The target is an Imm8 family immunity protein from Pandoraea sp. ISTKB.

Target sequence: MRAKIKSISNDEFDLESFRPDDPKSFFLTLRMRVGREGTATADDFELLVCSPAWLLKSTWQPTWGRHMLIVQEYDFHEIERFIHEYVDRCEGANWVEVATKLSR

Starting binder, a minibinder: MKYLYKLLEVLYHYKQYGINDRVIKELKEFFEELKEAVEKGEVSAKELEKMRNALKRVMREQGSSEILEEILSYVEKALEKRRENGEEN

The predicted pose of the binder on its target:
Amino acid sequence: MRAKIKSISNDEFDLESFRPDDPKSFFLTLRMRVGREGTATADDFELLVCSPAWLLKSTWQPTWGRHMLIVQEYDFHEIERFIHEYVDRCEGANWVEVATKLSR
Amino acid sequence: MKYLYKLLEVLYHYKQYGINDRVIKELKEFFEELKEAVEKGEVSAKELEKMRNALKRVMREQGSSEILEEILSYVEKALEKRRENGEEN
């Protein structure tokens, strides 16, 4: 069974037009609706996309690095492509197994 | 929407670290910048609406604080004022 991205969005910004002031020091949370290929149903997943420069200033104490995608520079097209490629590799015997892989 | 983005960054720190002296300082500094920007007409009603929604979401999910309530109250007041005056613009 394979995962399919149904949508990628942000609650506050339109991703088609969003541009951080500094593409090399940014953060952006993404809401991803991912479901079974060939169905309309989906689960929500959150992803923090950020740059190392942003992490340097925003890590005030030890923090687990889960649910992150770290990129050197904001390029939504490239970020979106990377996410799609990762999700396309998420396979399992049932949806629970696939969703567990996506939650990492 | 640079003021919304700055608020979201400070709110991310609030979510990550909870209420502490550093988060409070960031929120207070943001609040002063926001008040100045609103007085200069640099913040649209749309940006204020998104700020209100983001503040309410964080306060519901992570708990409230005096500074968050002050900022939310200010944003709601600014929106009400814009609604009363927005028909003129």

None of these binders has been made or tested, and every structure and binding effect is a computed prediction.

## Mutant 1: Y17→E

We begin with Y17→E in the binder's first helix. The tyrosine rests against the target's W60 and Q61 and hydrogen-bonds to the backbone of S58 and W60.

The predicted effect is negative, so the starting design remains our incumbent, the best so far. Glutamate only grazes Q61. The binder also loses the hydrogen bond from its H13 to the target's S58, and the contact between its V23 and the target's W60. A short, charged side chain probably covers this loop poorly.

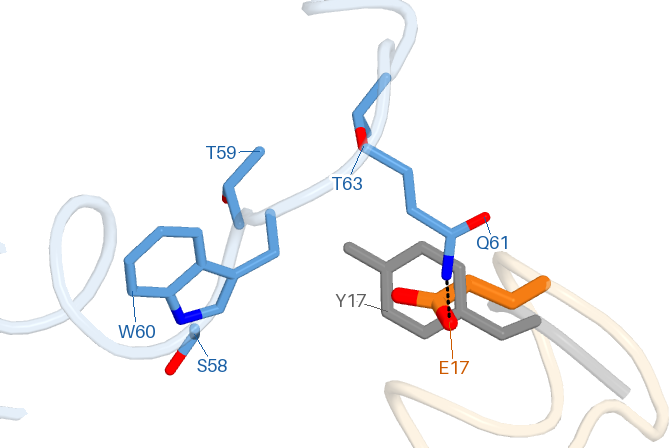
Y17→E beside the target's S58, W60 and Q61, with the old side chain in gray, the new one in orange and target residues in blue. Here and below, any dashes link polar atoms that lie close in one sampled model; the text goes by what most predictions agree on, which may be fewer bonds.

## Mutant 2: H13→Q

One helical turn back, we have H13→Q. This histidine hydrogen-bonds to the target's S58 and lies against W60.

Here the predicted effect is negative, and the incumbent stays. Glutamine touches both residues, with its hydrogen bond going to the S58 backbone. Perhaps a flexible amide fits beside tryptophan less well than a flat ring does.

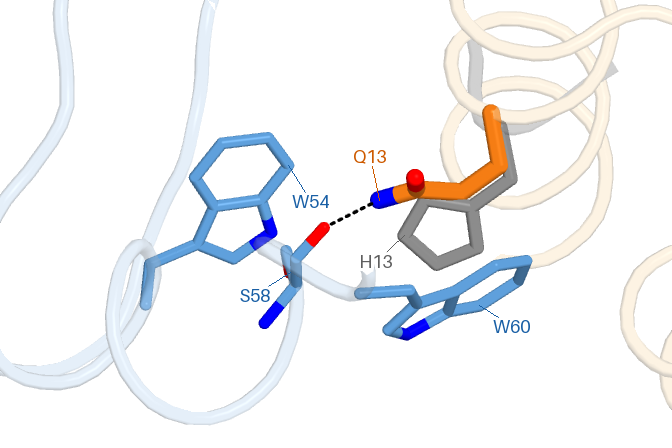
H13→Q with the target's W54, S58 and W60.

## Mutant 3: Y12→R

Y12→R replaces a tyrosine that sits on the target's hydrophobic L48 and W54.

The predicted effect is neutral, and we keep the tyrosine. Arginine reaches the same two residues, while the binder's K15 gains a salt bridge to the target's E46. Arginine's long aliphatic stem may stand in for the ring, suggesting that this position need not be aromatic.

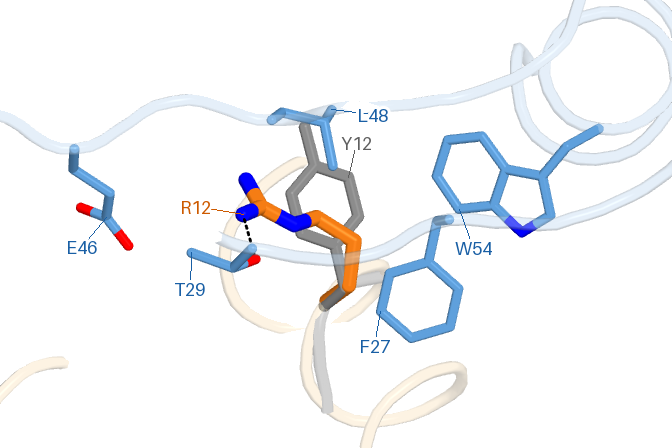
Y12→R with the target's F27, E46, L48 and W54.

## Mutant 4: E9→K + H13→F + Y17→P + E26→Y

Now consider E9→K + H13→F + Y17→P + E26→Y. The binder's E9 touches the target's F27, hydrogen-bonds to W54 and forms a salt bridge with K57. Its H13 and Y17 hold the target's S58 and W60, and its E26 also meets W60.

Together they have a neutral predicted effect, and none is kept. The new lysine gives up the salt bridge but spreads over the target's F27, W54, S58 and W60, hydrogen-bonding to S58. Phenylalanine covers W54, S58 and W60, tyrosine stays on W60, and proline makes no lasting contact. Nearby contacts shift too, and the bridge from the binder's K15 to the target's E46 appears again. New packing may offset the lost polar bonds, though we cannot separate the mutations.

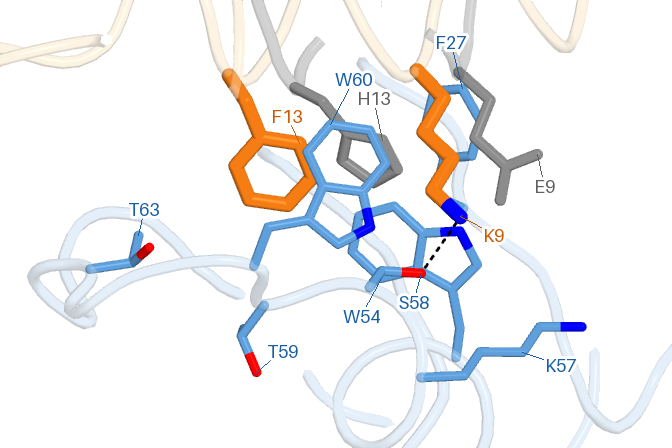
E9→K and H13→F with the target's F27, W54, K57, S58 and W60.

## Mutant 5: R57→A

In the binder's third helix, R57→A removes an arginine that forms a salt bridge with the target's E12.

The predicted effect is negligible, and the incumbent stands. Alanine has no persistent contact with the target. The bridge apparently adds little, as often happens when water competes for both charges.

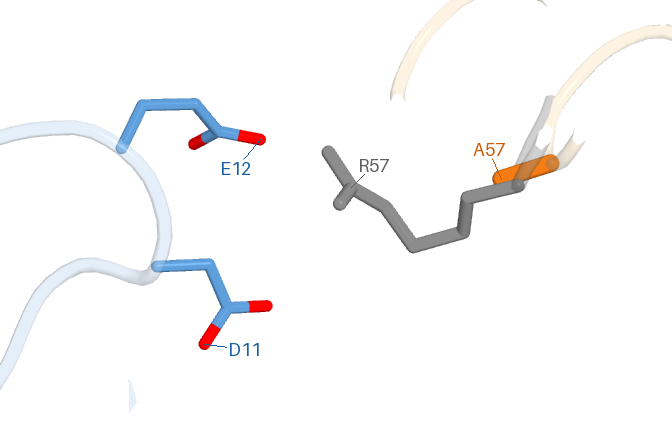
R57→A with the target's D11 and E12.

## Mutant 6: Q16→M

Back in the first helix, Q16→M changes a glutamine that only brushes the target's T63.

The predicted effect is positive, and this mutant becomes the incumbent. Methionine lightly touches the target's W54, S58 and T63. The binder's Y12 now reaches the target's T29, and its K15 pairs with E46. That salt bridge also appeared in two neutral mutants, so the likelier explanation is a flexible, nonpolar side chain next to W54, although its contacts are faint.

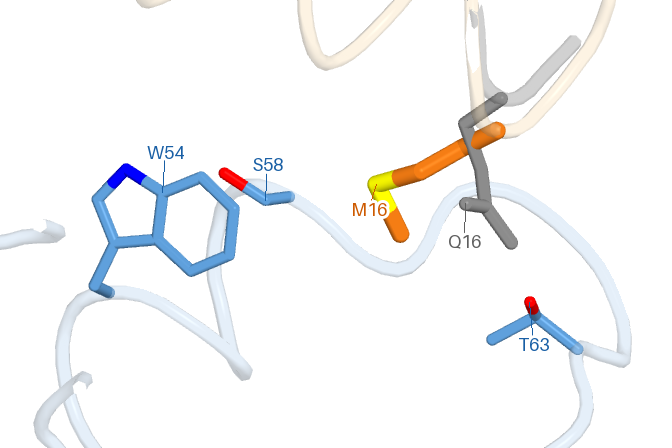
Q16→M with the target's W54, S58 and T63.

## Mutant 7: Y17→H

With M16 in place, we try Y17→H. The binder's tyrosine still contacts the target's W60 and Q61 and bonds to the backbone of S58 and W60.

This mutation has a positive predicted effect and is carried forward. Histidine keeps the bond to the S58 backbone, drops the one to W60, and nestles against T59, W60 and Q61. Next door, the binder's M16 settles onto the target's W54. A compact polar ring may preserve the loop contacts that glutamate lost while letting its neighbor seat more closely.

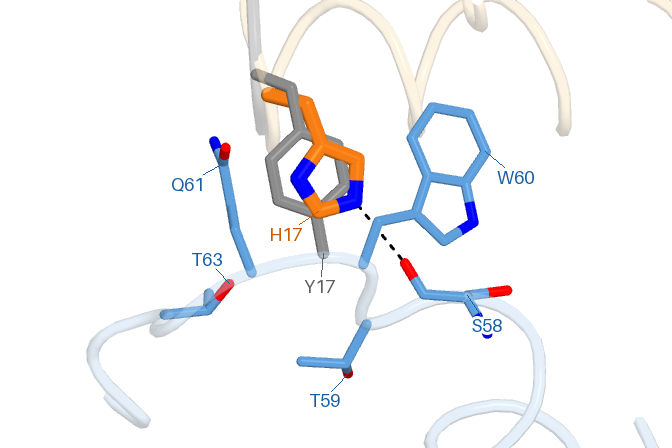
Y17→H with the target's S58, T59, W60 and Q61.

## Mutant 8: M1→R + Y12→F + K50→R + A54→F

Next comes M1→R + Y12→F + K50→R + A54→F. The binder's M1 touches the target's F13, and its Y12 covers T29, L48 and W54. Its K50 hydrogen-bonds to the backbone of the target's E12, a residue its A54 also touches.

The predicted effect is strongly negative, and we discard all four. Yet every one of those contacts survives. The binder's F12 even adds the target's F27, its R50 lies closer along E12, and its H17 gains a bond to the W60 backbone. The contacts do not explain this result, and no single mutation can be blamed.

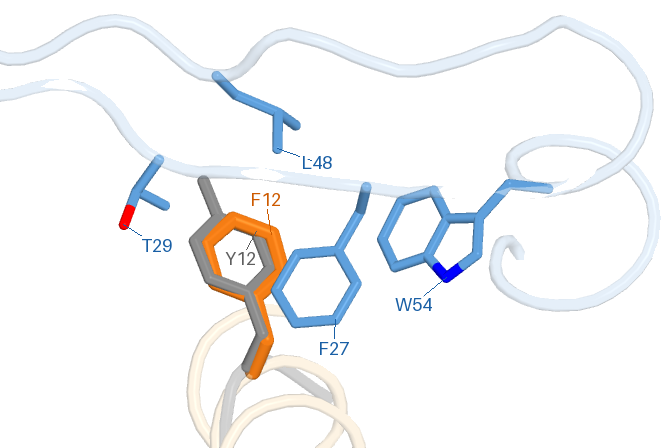
Y12→F with the target's F27, T29, L48 and W54.

## Mutant 9: Y5→F

Y5→F removes just a hydroxyl group. The binder's tyrosine sits among the target's F13, F18 and F27 and hydrogen-bonds to the F27 backbone.

We get a large negative predicted effect, so the tyrosine stays. Phenylalanine keeps all three aromatic neighbors, and the binder's Y12 gains contact with F27, but the hydrogen bond is gone. That bond is the likely cause: in sheltered surroundings, a backbone group left without its partner can be costly.

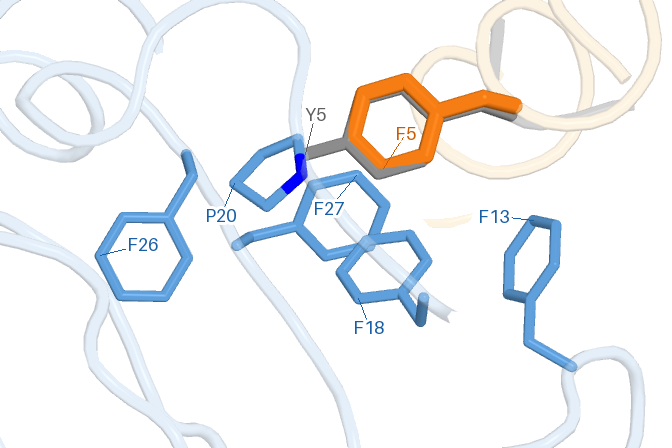
Y5→F with the target's F13, F18, F26 and F27.

## Mutant 10: N20→T

N20→T lies in the loop after the binder's first helix, where asparagine skims the target's W60.

The predicted effect is neutral, and the incumbent holds. Threonine makes the same glancing contact, so exchanging small polar residues at this edge seems to matter little.

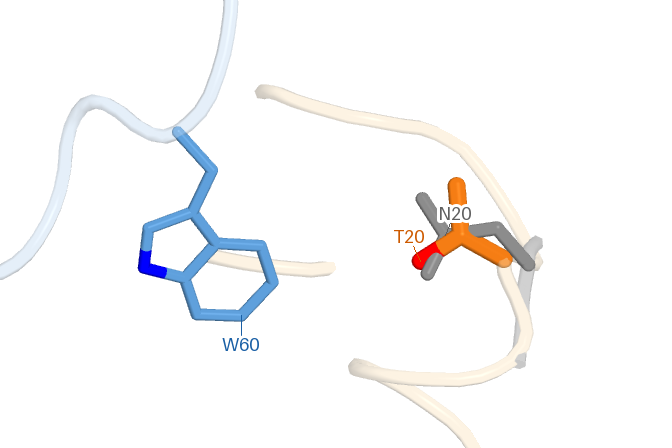
N20→T with the target's W60.

## Mutant 11: M16→S

With M16→S, we replace the methionine that now rests on the target's W54.

The predicted effect is sharply negative, and methionine remains. Serine loses W54 and only just reaches the target's Q61. Since methionine also outdid glutamine, this position probably needs both length and nonpolar character.

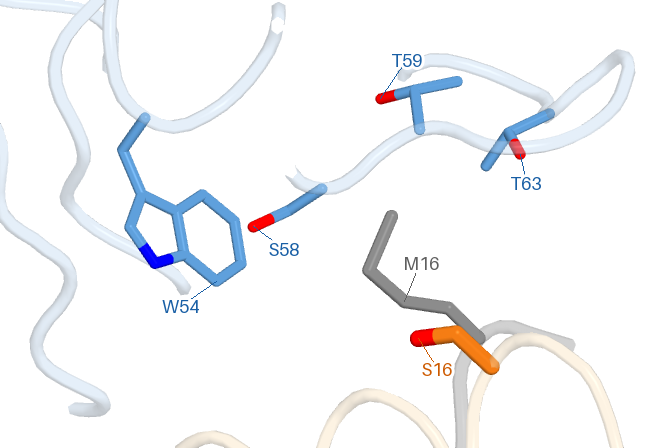
M16→S with the target's W54, S58, T59 and T63.

## Mutant 12: Y12→M + I19→M + I24→E + N85→R

Take Y12→M + I19→M + I24→E + N85→R. Of these binder residues, only Y12 has regular contact with the target, at T29, L48 and W54.

The combination has a positive predicted effect, and all four mutations enter the incumbent. The binder's M12 keeps the target's L48 and W54 but lets go of T29, and its L8 now reaches F27. The other three new residues stay off the interface. Two like-charge pairs also appear: the binder's R57 near the target's R31, and the binder's E61 near the target's E46. Methionine may mold to this hydrophobic patch better, but the other mutations could contribute through the binder's own fold.

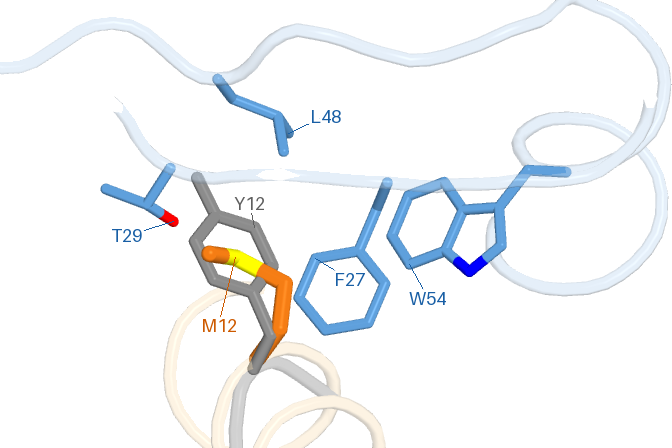
Y12→M with the target's F27, T29, L48 and W54.

## Mutant 13: M1→F + L8→F + M16→F + A54→M

Here we have M1→F + L8→F + M16→F + A54→M. The binder's M1 meets the target's F13, its L8 lies across E12, F13 and F27, and its M16 sits on W54. Its A54 makes slight contact with the target's E12.

For this set the predicted effect is heavily negative, and the incumbent is unchanged. The binder's F16 spreads across the target's L48, W54, T59, T63 and M68, its F8 trades E12 for T29, and its M54 leans on E12. Meanwhile its F1 hardly holds F13, its M12 loses L48, its K15 loses E46 and its R57 pulls back from D11. The extra bulk may displace neighbors that already fit, though we cannot say which mutation is responsible.

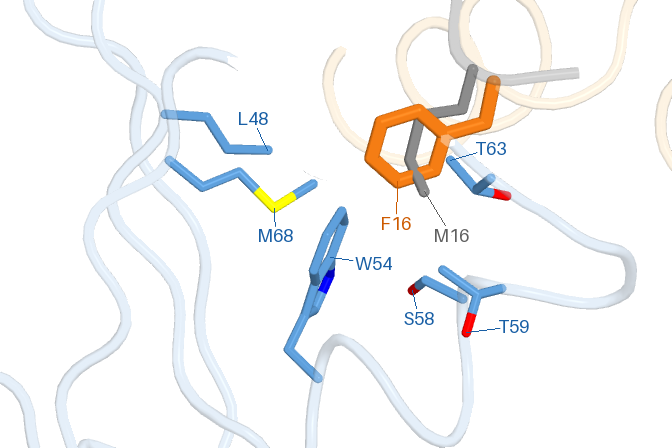
M16→F with the target's L48, W54, T59, T63 and M68.

## Mutant 14: L79→V

L79→V shortens a leucine in the binder's fourth helix, away from the target.

There is essentially no predicted effect, and we keep leucine. Valine also stays clear of the interface, and the binder seems to tolerate the smaller side chain.

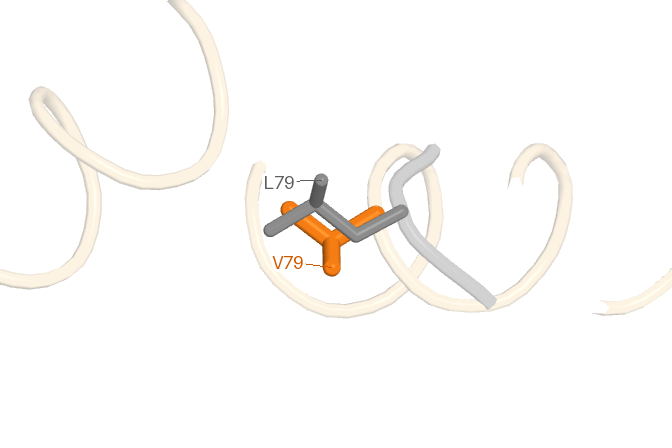
L79→V, with no target residue near enough to be drawn.

## Mutant 15: R22→V

In the binder's second helix, R22→V changes an arginine that lies against the target's W60.

The predicted effect comes out neutral, so the mutation is not adopted. Valine still touches W60, though the binder's E26 no longer does. The binder's H13 gains contact with the target's W54, and its H17 bonds to Q61. Nonpolar contact, without a charge, may be all that position 22 needs to supply.

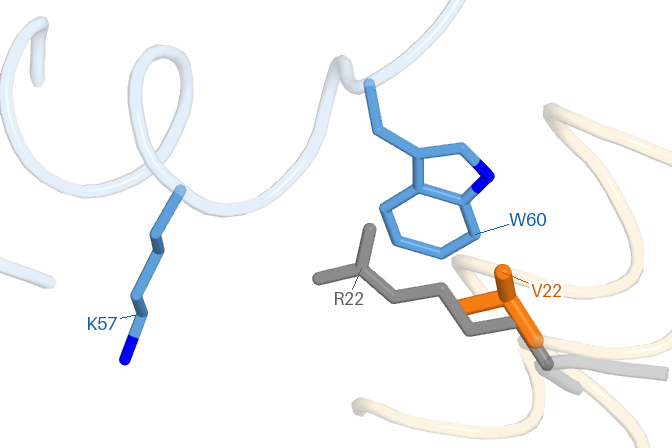
R22→V with the target's K57 and W60.

## Mutant 16: A45→G

A45→G removes a methyl group in the binder's third helix, at a position with no lasting target contact.

Again the predicted effect is neutral, and alanine stays. Glycine makes no contact either. It tends to weaken helices, but no such cost is evident here.

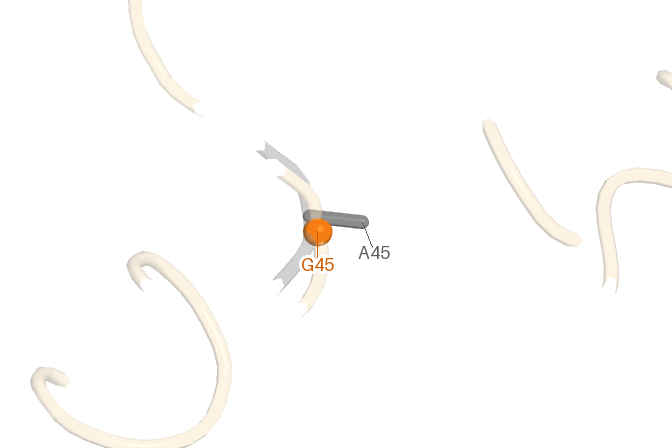
A45→G, with no target residue within drawing range.

## Mutant 17: S65→A

S65→A sits in a binder loop, where the serine does not engage the target.

The mutation has no appreciable predicted effect and is set aside. Alanine is likewise out of contact, and the hydroxyl appears dispensable.

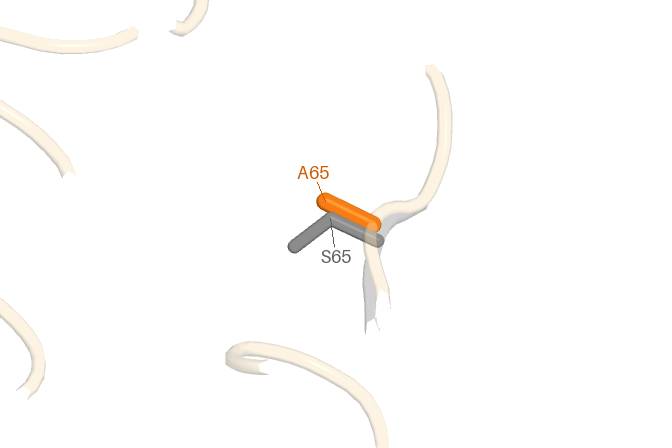
S65→A, with no target residue close by.

## Mutant 18: M1→H

At the binder's N terminus, M1→H replaces the methionine touching the target's F13.

We see a neutral predicted effect, and the incumbent carries on. Histidine keeps the F13 contact, so this end of the chain probably has some freedom in how it covers the ring.

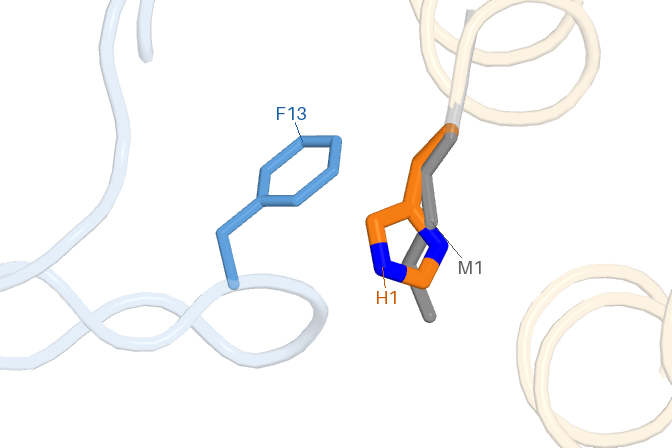
M1→H with the target's F13.

## Mutant 19: K50→M

K50→M changes the binder lysine that hydrogen-bonds to the backbone of the target's E12.

The predicted effect is negative, and lysine is retained. Methionine touches E12 but cannot donate the hydrogen bond, and a positive charge beside an acidic loop is lost as well. Either loss could account for the result.

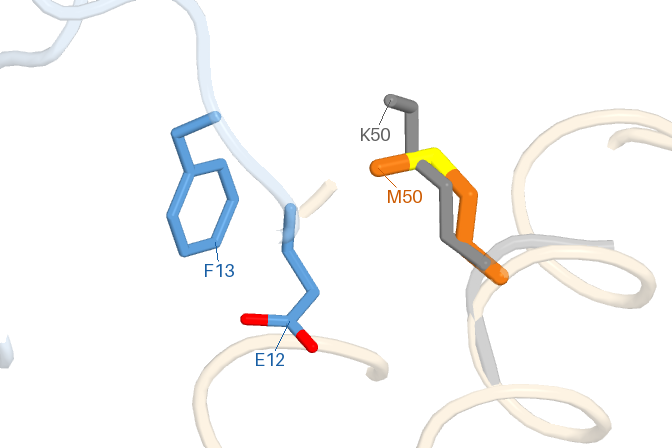
K50→M with the target's E12 and F13.

## The best design and its lessons

The overall best is mutant 12, which carries Y12→M + Q16→M + Y17→H + I19→M + I24→E + N85→R relative to the start. Its predicted binding is far better than the starting design's, and its interface is modelled with confidence.

Final sequence: MKYLYKLLEVLMHYKMHGMNDRVEKELKEFFEELKEAVEKGEVSAKELEKMRNALKRVMREQGSSEILEEILSYVEKALEKRRERGEEN

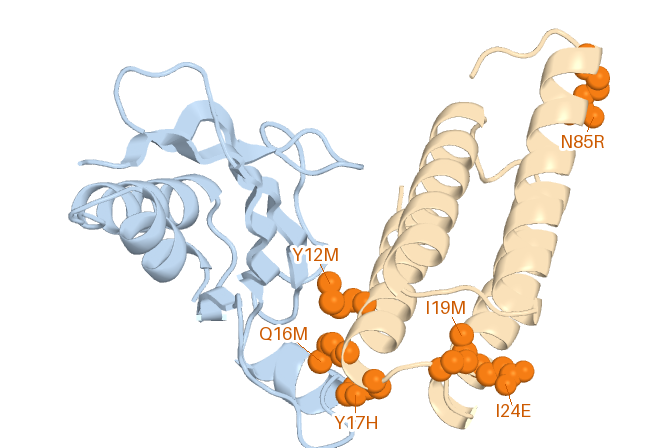
The whole final complex, with the target in pale blue, the binder in pale orange and the side chains that differ from the start as orange spheres.

So what does this target want? The predictions favor a binder whose first helix carries most of the interface. At one end, they favor tyrosine at binder position 5, with its ring among the target's F13, F18 and F27 and its hydroxyl bonded to the F27 backbone. The binder's L4 and L8 flank it, and its E9 links to the target's W54 and K57, although none of these three was varied alone.

In the middle, over the target's L48 and W54, they favor long, flexible, nonpolar side chains. The evidence is direct for methionine at binder position 16. Methionine at position 12 is less certain, because it arrived with other mutations.

At the target's S58 to Q61, they favor polar rings that can both pack and hydrogen-bond, with histidine at binder positions 13 and 17. From the third helix, they favor lysine at position 50 as a donor to the target's E12 backbone. Binder positions 1, 20, 22 and 57 each tolerate the single substitution tried, as do the remote 45, 65 and 79.

The predictions disfavor removing the hydroxyl at binder position 5 or the donor at 50, and placing glutamine at 13, serine at 16 or glutamate at 17. They also argue against crowding the interface with several bulkier residues at once, since added contacts need not mean a better fit.